# An antibody Fv against a phage tail collar domain protein

The starting design is an antibody Fv that sits over a short helix and neighbouring loops of the Phage Tail Collar domain protein from Azospirillum lipoferum. All structures and binding effects described here are computed, not measured.

Target: MMEYLISDIILLACSYVPESFLPCDGSIVPIAQYQALYSLIGTQYGGDGRTTFGLPNLKGKEPLPTLHYVICYNGYYPPRPA

Starting design: VH: DVQLQESGPSLVKPSQTLSLTCSVTGDSIKIYIISWIRKFPGNRLEYMGYVINRRSPGYNPSLKSRISITRDTSKNQYYLDLNSVTTEDTATYYCANENLDYWGQGTLVTVSA VL: DIVLTQSPATLSVTPGNSVSLSCRASQSDVRYSHWYQQKSHESPRLLIKYASKAESGIPSRFRGRGRGTRFRLSINSVETEDFGMYFCQQSSDFPRTFGGGTKLEIK

The two are predicted to dock like this:
């Protein structure tokens, strides 16, 4: 069974966003719901850093118009050096 | 399966620090955030805060001057310290993961003289 | 903080009948709401996430709906194991907050 790291960005051909992923559409989302993802990407894509943060915006960056990028918010936490 | 278990004293005197441990066992590789929640007599639930993998914790503003949530990086253990307790801190204390879908069994802490 | 108001505080029901529990948020457009069950001497159990998505293993008699500030949990044909406390919870704003609960008890 394949597992993803939180913050992995993948390119999908299906028309829906799978479980454990959010669209890379630049949305502003709540920290309370996505605490692990916030700890990794911070506010570099927007948000106020108090209650919200932003997702990467990759709309229009796809190789074909029928593809879309998604970001993992629930999976393995990327390990960091001690 | 992931298992969470709270441990610590069941009785704490007013003005002391309430200190609890959350131990994570089983398939613990999927647990990166531990939250602490308490349930008061009368069934009111309060989200206290969270800690993630050696990074900044987030605390409920109502507790911000009294609460500390930490992790032992050498173990799968997470700690809650609540300073300067009063009888109003009497509650059942739970640890849970980020999505609040895995919960420990809870431990009743009574604050009494 | 977002305040969640649950009603009714207590529901008395005969097994086999259906019930509906309500939760109202103090702010408009609370998009991240969830429902928990807590039986006596047990920890809370997540039933419904994101207003309407049942958690894995939850019986189909549990259904959630909600829009804006109003959220409901329906239990069709209540079974004896369903009695206990039910809480709504929100994650649209930090800190997460819970409703005051609805006690589901046998008539």
């Amino acid at each position: 069974m394949m597992e993803y790291l939180i913050s992995d960005i993948i390119l999908l051909a299906c028309s829906y966003v799978p479980e454990s992923f959010l669209p890379c559409d630049g949305s502003i989302v709540p920290i309370a719901q996505y605490q692990a993802l916030y700890s990794l990407i911070g506010t570099q894509y927007g948000g106020d850093g108090r209650t919200t943060f932003g997702l990467p915006n990759l709309k229009g960056k796809e190789p074909l118009p029928t593809l879309h990028y998604v970001i993992c918010y629930n999976g393995y936490y990327p390990p960091r050096p001690a | 399966d992931v298992q969470l278990q709270e441990s610590g004293p069941s009785l704490v005197k007013p003005s002391q620090t309430l200190s609890l441990t959350c131990s994570v066992t089983g398939d613990s590789i999927k647990i990166y955030i531990i939250s602490w929640i308490r349930k008061f007599p009368g069934n009111r639930l309060e989200y206290m805060g969270y800690v993630i993998n050696r990074r900044s914790p987030g605390y409920n503003p109502s507790l911000k001057s009294r609460i500390s949530i930490t992790r032992d990086t050498s173990k799968n253990q997470y700690y809650l310290d609540l300073n300067s307790v009063t009888t109003e801190d009497t509650a059942t204390y739970y640890c849970a993961n980020e999505n609040l879908d895995y919960w420990g069994q809870g431990t009743l802490v009574t604050v009494s003289a | 903080d977002i305040v969640l108001t649950q009603s009714p505080a207590t529901l008395s029901v005969t097994p086999g009948n259906s019930v509906s529990l309500s939760c109202r948020a103090s702010q408009s457009d609370v998009r991240y709401s969830h429902w928990y069950q807590q039986k006596s001497h047990e920890s809370p159990r997540l039933l419904i996430k994101y207003a309407s998505k049942a958690e894995s293993g939850i019986p189909s008699r549990f259904r959630g709906r909600g829009r804006g500030t109003r959220f409901r949990l329906s239990i069709n044909s209540v079974e004896t194991e369903d009695f206990g406390m039910y809480f709504c919870q929100q994650s649209s704003d930090f800190p997460r907050t819970f409703g005051g609960g609805t006690k589901l008890e046998i008539k």

Numbering is sequential along each chain. Light His34, Tyr50 and Ser91 hydrogen-bond to target Gln33, while heavy Glu98 and light Arg96 hold the nearby target backbone. Heavy CDR-H1 and CDR-H2 rest against target Tyr76 and Tyr77, and heavy Arg55 lies near the like charge of target Arg80.

## 1. Light Lys49→Glu/Ser91→Gln

With light Lys49→Glu/Ser91→Gln, predicted affinity decreases. The mutant cannot be placed reliably, but a glutamate would forfeit the salt bridge to target Glu19, and a glutamine may crowd target Gln33. The starting design remains the incumbent, the best so far.

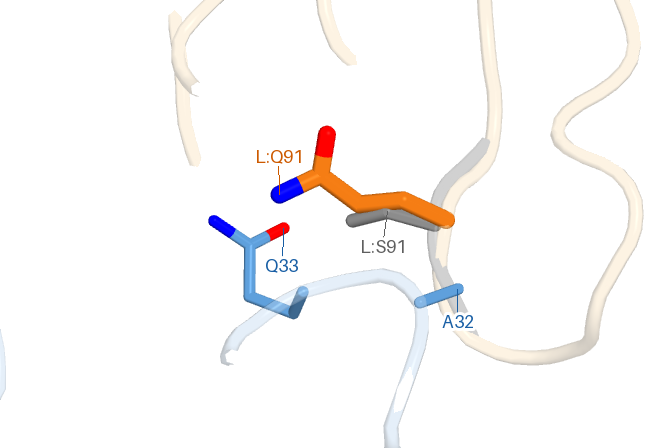
Light Ser91→Gln is overlaid on the earlier pose, old side chain gray and new orange, with target Ala32 and Gln33 in blue. Each close-up shows one of several predicted models, with close polar atoms joined by dashes; a bond that most other predictions lack is treated as absent in the text.

## 2. Heavy Lys30→Arg/Arg54→Asp

The heavy Lys30→Arg/Arg54→Asp mutant's modelled engagement likely intensifies. Heavy position 30 loses its salt bridge to target Glu3, but Asp54 forms one with target Arg80, which the old arginine only grazed. Charge complementarity is a plausible cause, though neither replacement is tested alone. Both carry forward.

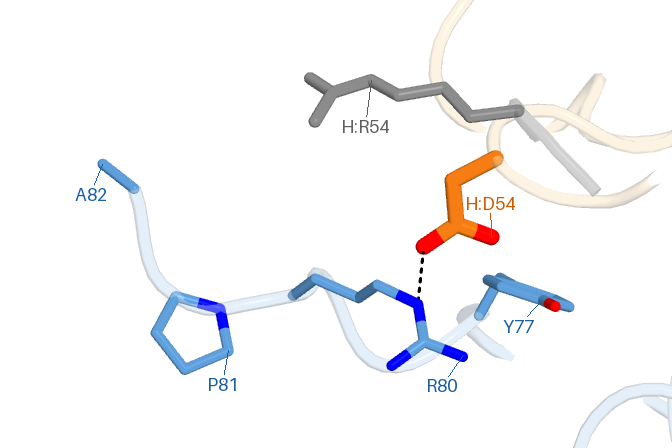
Heavy Arg54→Asp appears with target Tyr77 and Arg80.

## 3. Heavy Tyr50→His/Glu98→Arg

The heavy Tyr50→His/Glu98→Arg mutant is expected to bind far less tightly than the incumbent. No dependable pose emerges. Both original residues touch target Gln35, and the glutamate accepts hydrogen bonds from the backbone of target Gln35 and Ala36, a role arginine presumably cannot fill.

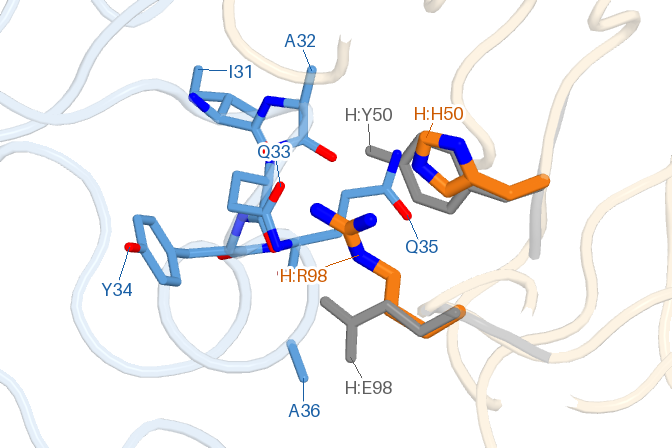
Heavy Tyr50→His/Glu98→Arg is overlaid on the earlier pose near target Gln35 and Ala36.

## 4. Heavy Asp54→Arg/Arg55→Gly

With heavy Asp54→Arg/Arg55→Gly, computed affinity falls sharply. The original pair bonds to target Arg80 and Ser39; the mutant's placement is uncertain. Restoring a positive charge near target Arg80 may hurt, and glycine may loosen the loop.

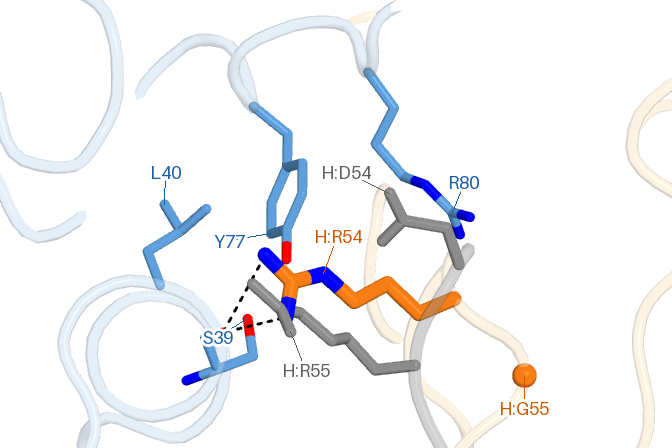
Heavy Asp54→Arg/Arg55→Gly appears with target Ser39 and Arg80.

## 5. Heavy Ile29→Arg/light Ser91→Ala

Predicted engagement intensifies with heavy Ile29→Arg/light Ser91→Ala. Arginine lies against target Tyr76, as isoleucine did. Alanine still touches target Ala32 and Gln33, and a bond between backbones succeeds serine's hydrogen bond to Gln33. The smaller side chain may seat the loop better. Both replacements join the incumbent.

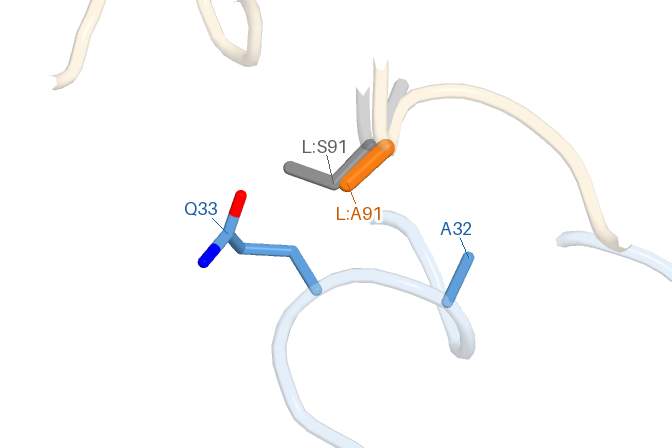
Light Ser91→Ala appears with target Ala32 and Gln33.

## 6. Heavy Arg55→Trp/light Lys49→Asn

The heavy Arg55→Trp/light Lys49→Asn mutant is predicted to bind less tightly than the incumbent. Tryptophan touches target Ser39 and Arg80 but lacks arginine's hydrogen bond to the Ser39 backbone. Neutral asparagine gives up the salt bridge to target Glu19, a plausible source of the decline.

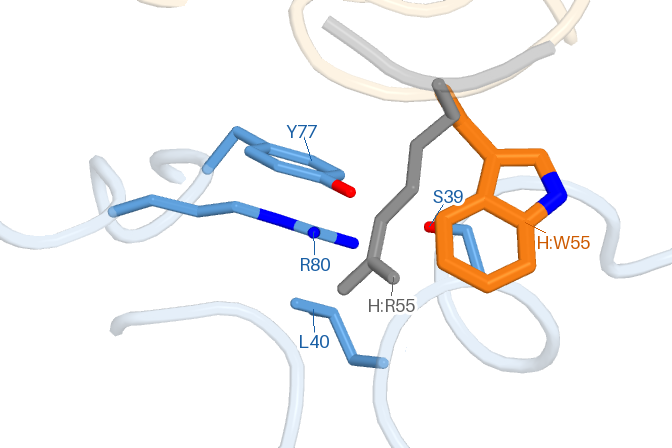
Heavy Arg55→Trp appears with target Ser39 and Arg80.

## 7. Heavy Arg29→Tyr/light Ser92→Asn

With heavy Arg29→Tyr/light Ser92→Asn, expected affinity drops steeply. Tyrosine fails to keep arginine's contact with target Tyr76. Light position 92 stays peripheral, but neighbouring Ala91 loses its backbone bond to target Gln33, so either replacement could be responsible.

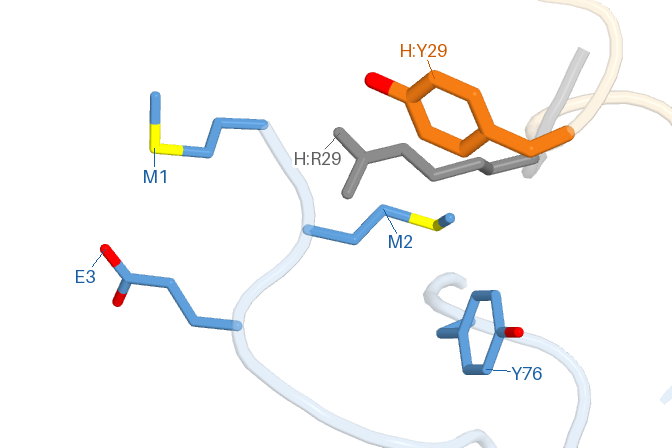
Heavy Arg29→Tyr appears with target Glu3 and Tyr76.

## 8. Heavy Tyr32→Ala/light Asp93→Glu

The heavy Tyr32→Ala/light Asp93→Glu mutant's computed engagement likely strengthens. Alanine still reaches target Tyr77, glutamate eases away from target Thr51, and heavy Tyr50 gains a hydrogen bond to target Gln35. Removing the ring may relieve crowding. This mutant becomes the incumbent.

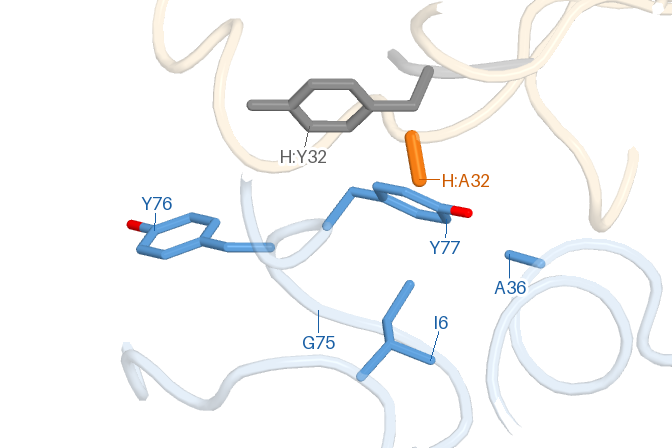
Heavy Tyr32→Ala appears with target Tyr76 and Tyr77.

## 9. Heavy Ile33→Val/Arg55→Ser

The heavy Ile33→Val/Arg55→Ser mutant is expected to bind more tightly than the incumbent. Valine keeps target Ala36 but releases Gln35, and serine abandons arginine's hydrogen bonds to target Ser39 and Tyr77. Heavy Ile52 and Asp54 now settle against those last two residues. Relief of repulsion from target Arg80 may outweigh the losses. Both replacements are kept.

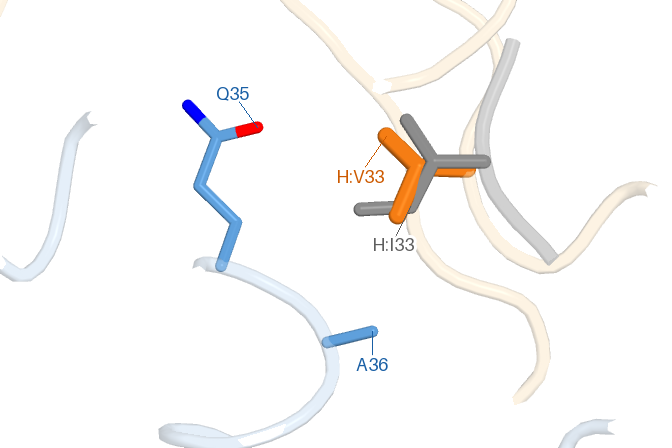
Heavy Ile33→Val appears with target Gln35 and Ala36.

## 10. Heavy Ile52→Asp/light Ala91→Ser

With heavy Ile52→Asp/light Ala91→Ser, predicted affinity decreases greatly. Isoleucine spans target Gln35, Ser39 and Tyr77, whereas aspartate only brushes Ser39. Serine trades the bond between backbones for another hydrogen bond to target Gln33. Lost nonpolar packing seems the likelier cause.

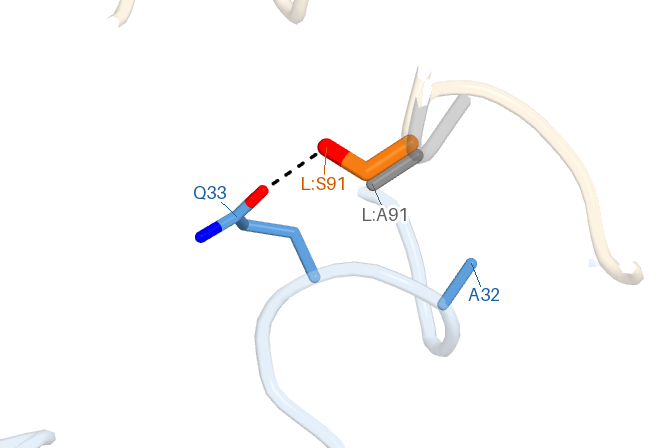
Light Ala91→Ser appears with target Ala32 and Gln33.

## 11. Heavy Ile52→Val/Asn99→Phe

The heavy Ile52→Val/Asn99→Phe mutant's modelled engagement likely remains steady. Valine retains target Ser39 and Tyr77 but not Gln35, while phenylalanine presses on target Tyr73 and Asn74, which asparagine hardly reached. Hydrogen bonds also shift elsewhere, and gains and losses may cancel. The incumbent stands.

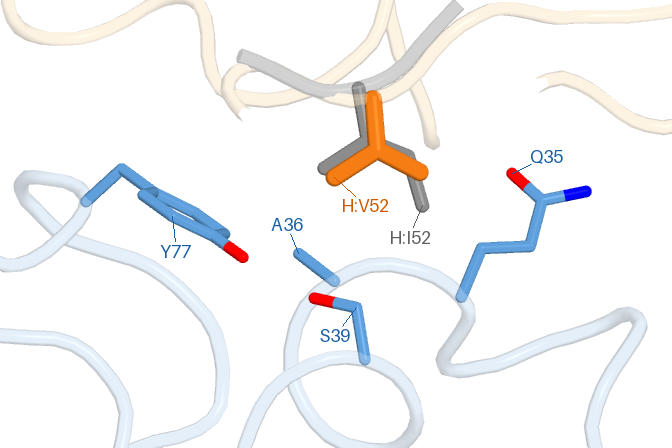
Heavy Ile52→Val appears with target Gln35, Ser39 and Tyr77.

## 12. Heavy Arg30→Trp/light Tyr32→Met

The heavy Arg30→Trp/light Tyr32→Met mutant is predicted to bind far less tightly than the incumbent. Tryptophan extends arginine's contact with target Tyr76 to Tyr77 and Pro79, but heavy Asp27 and Arg29 lose their hydrogen bonds to target Tyr76. Methionine fails to reproduce the ring's packing across target Pro30, Gln33 and Tyr34. Either loss could matter.

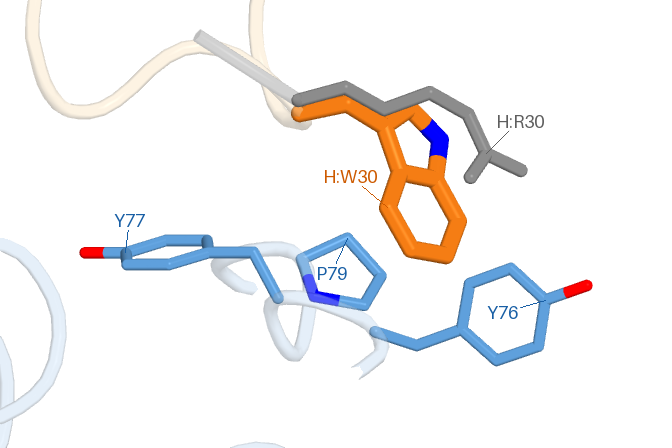
Heavy Arg30→Trp appears with target Tyr76, Tyr77 and Pro79, the old binder overlaid on the new pose.

## 13. Heavy Ile52→His/light Arg96→Leu

With heavy Ile52→His/light Arg96→Leu, computed affinity plunges. The new contacts are unknown, since no trustworthy pose is found. Histidine may fit poorly between target Gln35, Ser39 and Tyr77, and leucine's side chain cannot donate arginine's hydrogen bond to the backbone of target Ala32.

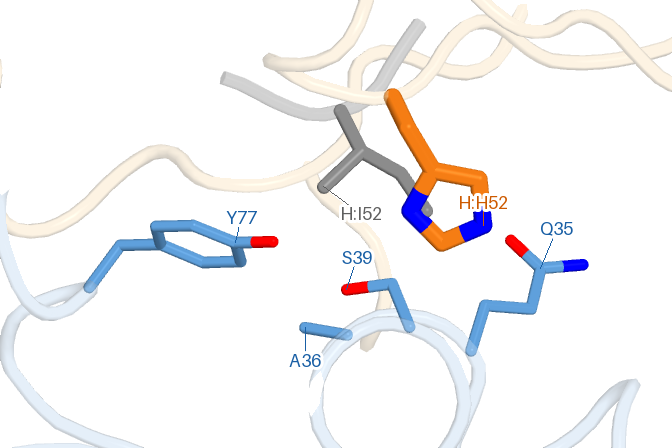
Heavy Ile52→His appears with target Gln35, Ser39 and Tyr77.

## 14. Heavy Asp54→Tyr/Glu98→Asp

Predicted engagement fades with heavy Asp54→Tyr/Glu98→Asp. Tyrosine keeps the contact with target Tyr77 and adds Pro79 and Arg80, but removes a negative charge. Heavy Asp98 loses the bonds to the backbone of target Gln35 and Ala36, probably because it is one methylene too short.

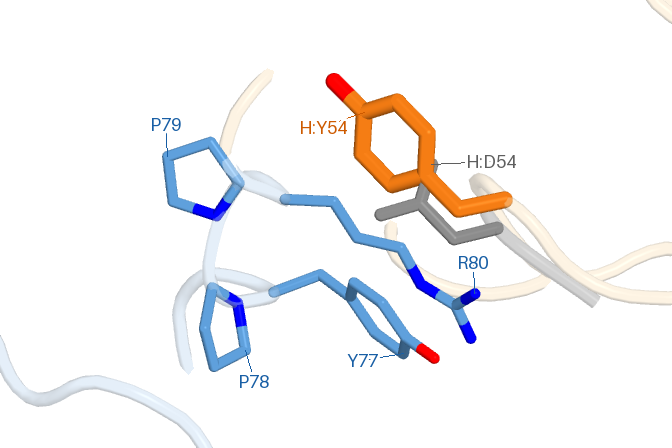
Heavy Asp54→Tyr appears with target Tyr77, Pro79 and Arg80.

## 15. Heavy Arg30→Ser/Val33→Ile

The heavy Arg30→Ser/Val33→Ile mutant is expected to bind less tightly than the incumbent. Serine scarcely reaches target Tyr76, where arginine rested. Heavy Ile33 regains target Gln35, but heavy Ile52 loses both that residue and target Ser39, suggesting that the two isoleucines compete for room.

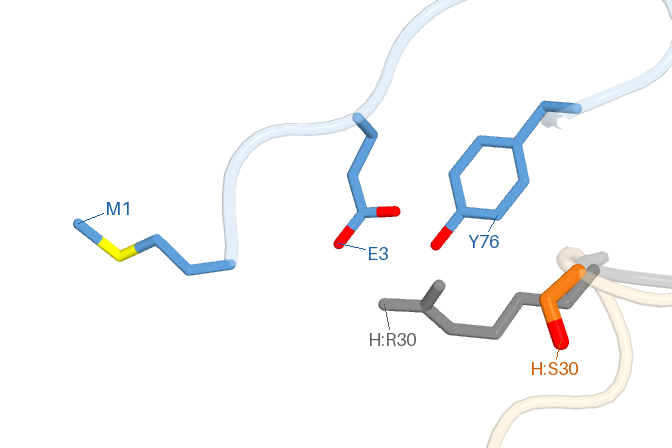
Heavy Arg30→Ser appears with target Met1, Glu3 and Tyr76.

## 16. Heavy Ala32→His/Asp54→Gln

With heavy Ala32→His/Asp54→Gln, modelled affinity falls steeply. Both original residues touch target Tyr77. Histidine adds target Ile6 and Gly75, and glutamine shifts to target Arg80, but heavy Asp27 and light Ala91 lose their bonds to target Tyr76 and Gln33, respectively. Added bulk or lost charge may outweigh the new contacts.

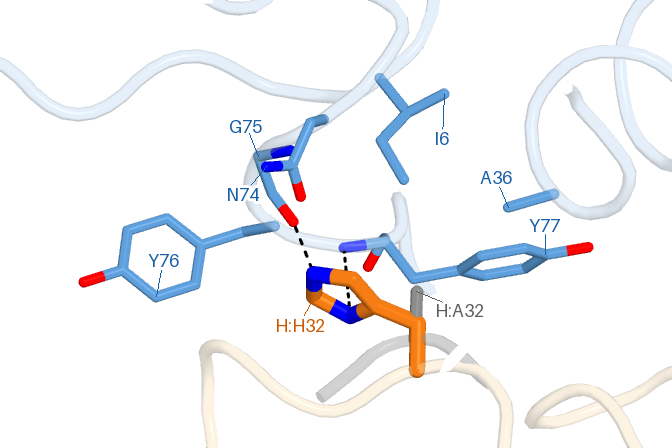
Heavy Ala32→His appears with target Ile6, Gly75 and Tyr77.

## What the target asks of a binder

The best design is mutant 9, predicted to bind far better than the start, with a confidently modelled interface. It carries heavy Ile29→Arg/Lys30→Arg/Tyr32→Ala/Ile33→Val/Arg54→Asp/Arg55→Ser and light Ser91→Ala/Asp93→Glu.

Final design: VH: DVQLQESGPSLVKPSQTLSLTCSVTGDSRRIAVISWIRKFPGNRLEYMGYVINDSSPGYNPSLKSRISITRDTSKNQYYLDLNSVTTEDTATYYCANENLDYWGQGTLVTVSA VL: DIVLTQSPATLSVTPGNSVSLSCRASQSDVRYSHWYQQKSHESPRLLIKYASKAESGIPSRFRGRGRGTRFRLSINSVETEDFGMYFCQQASEFPRTFGGGTKLEIK

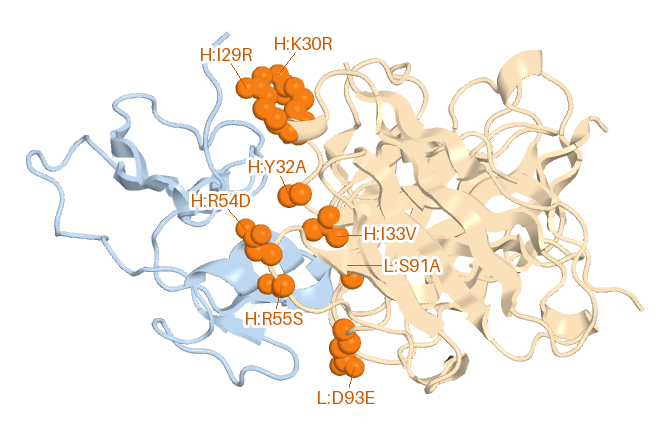
The final complex shows the target in pale blue, the binder in pale orange and the replaced side chains as orange spheres.

Because replacements come in pairs, preferences at single positions are inferences. Around the target's helix, the predictions favor heavy Glu98 and light Arg96, long polar side chains that reach its backbone. They also favor aromatic rings at heavy 50 and light 32, a small residue at light 91, and branched nonpolar residues at heavy 33 and 52.

At the edges, they favor arginines at heavy 29 and 30 against target Tyr76, a small heavy 32 beside target Tyr77, and light Lys49 opposite target Glu19. Near target Arg80, they prefer aspartate at heavy 54 and serine at heavy 55.

They discourage positive charge near target Arg80, polar residues at heavy 52, shortening heavy Glu98 or reversing its charge, and bulk that gains contacts at the expense of its neighbours.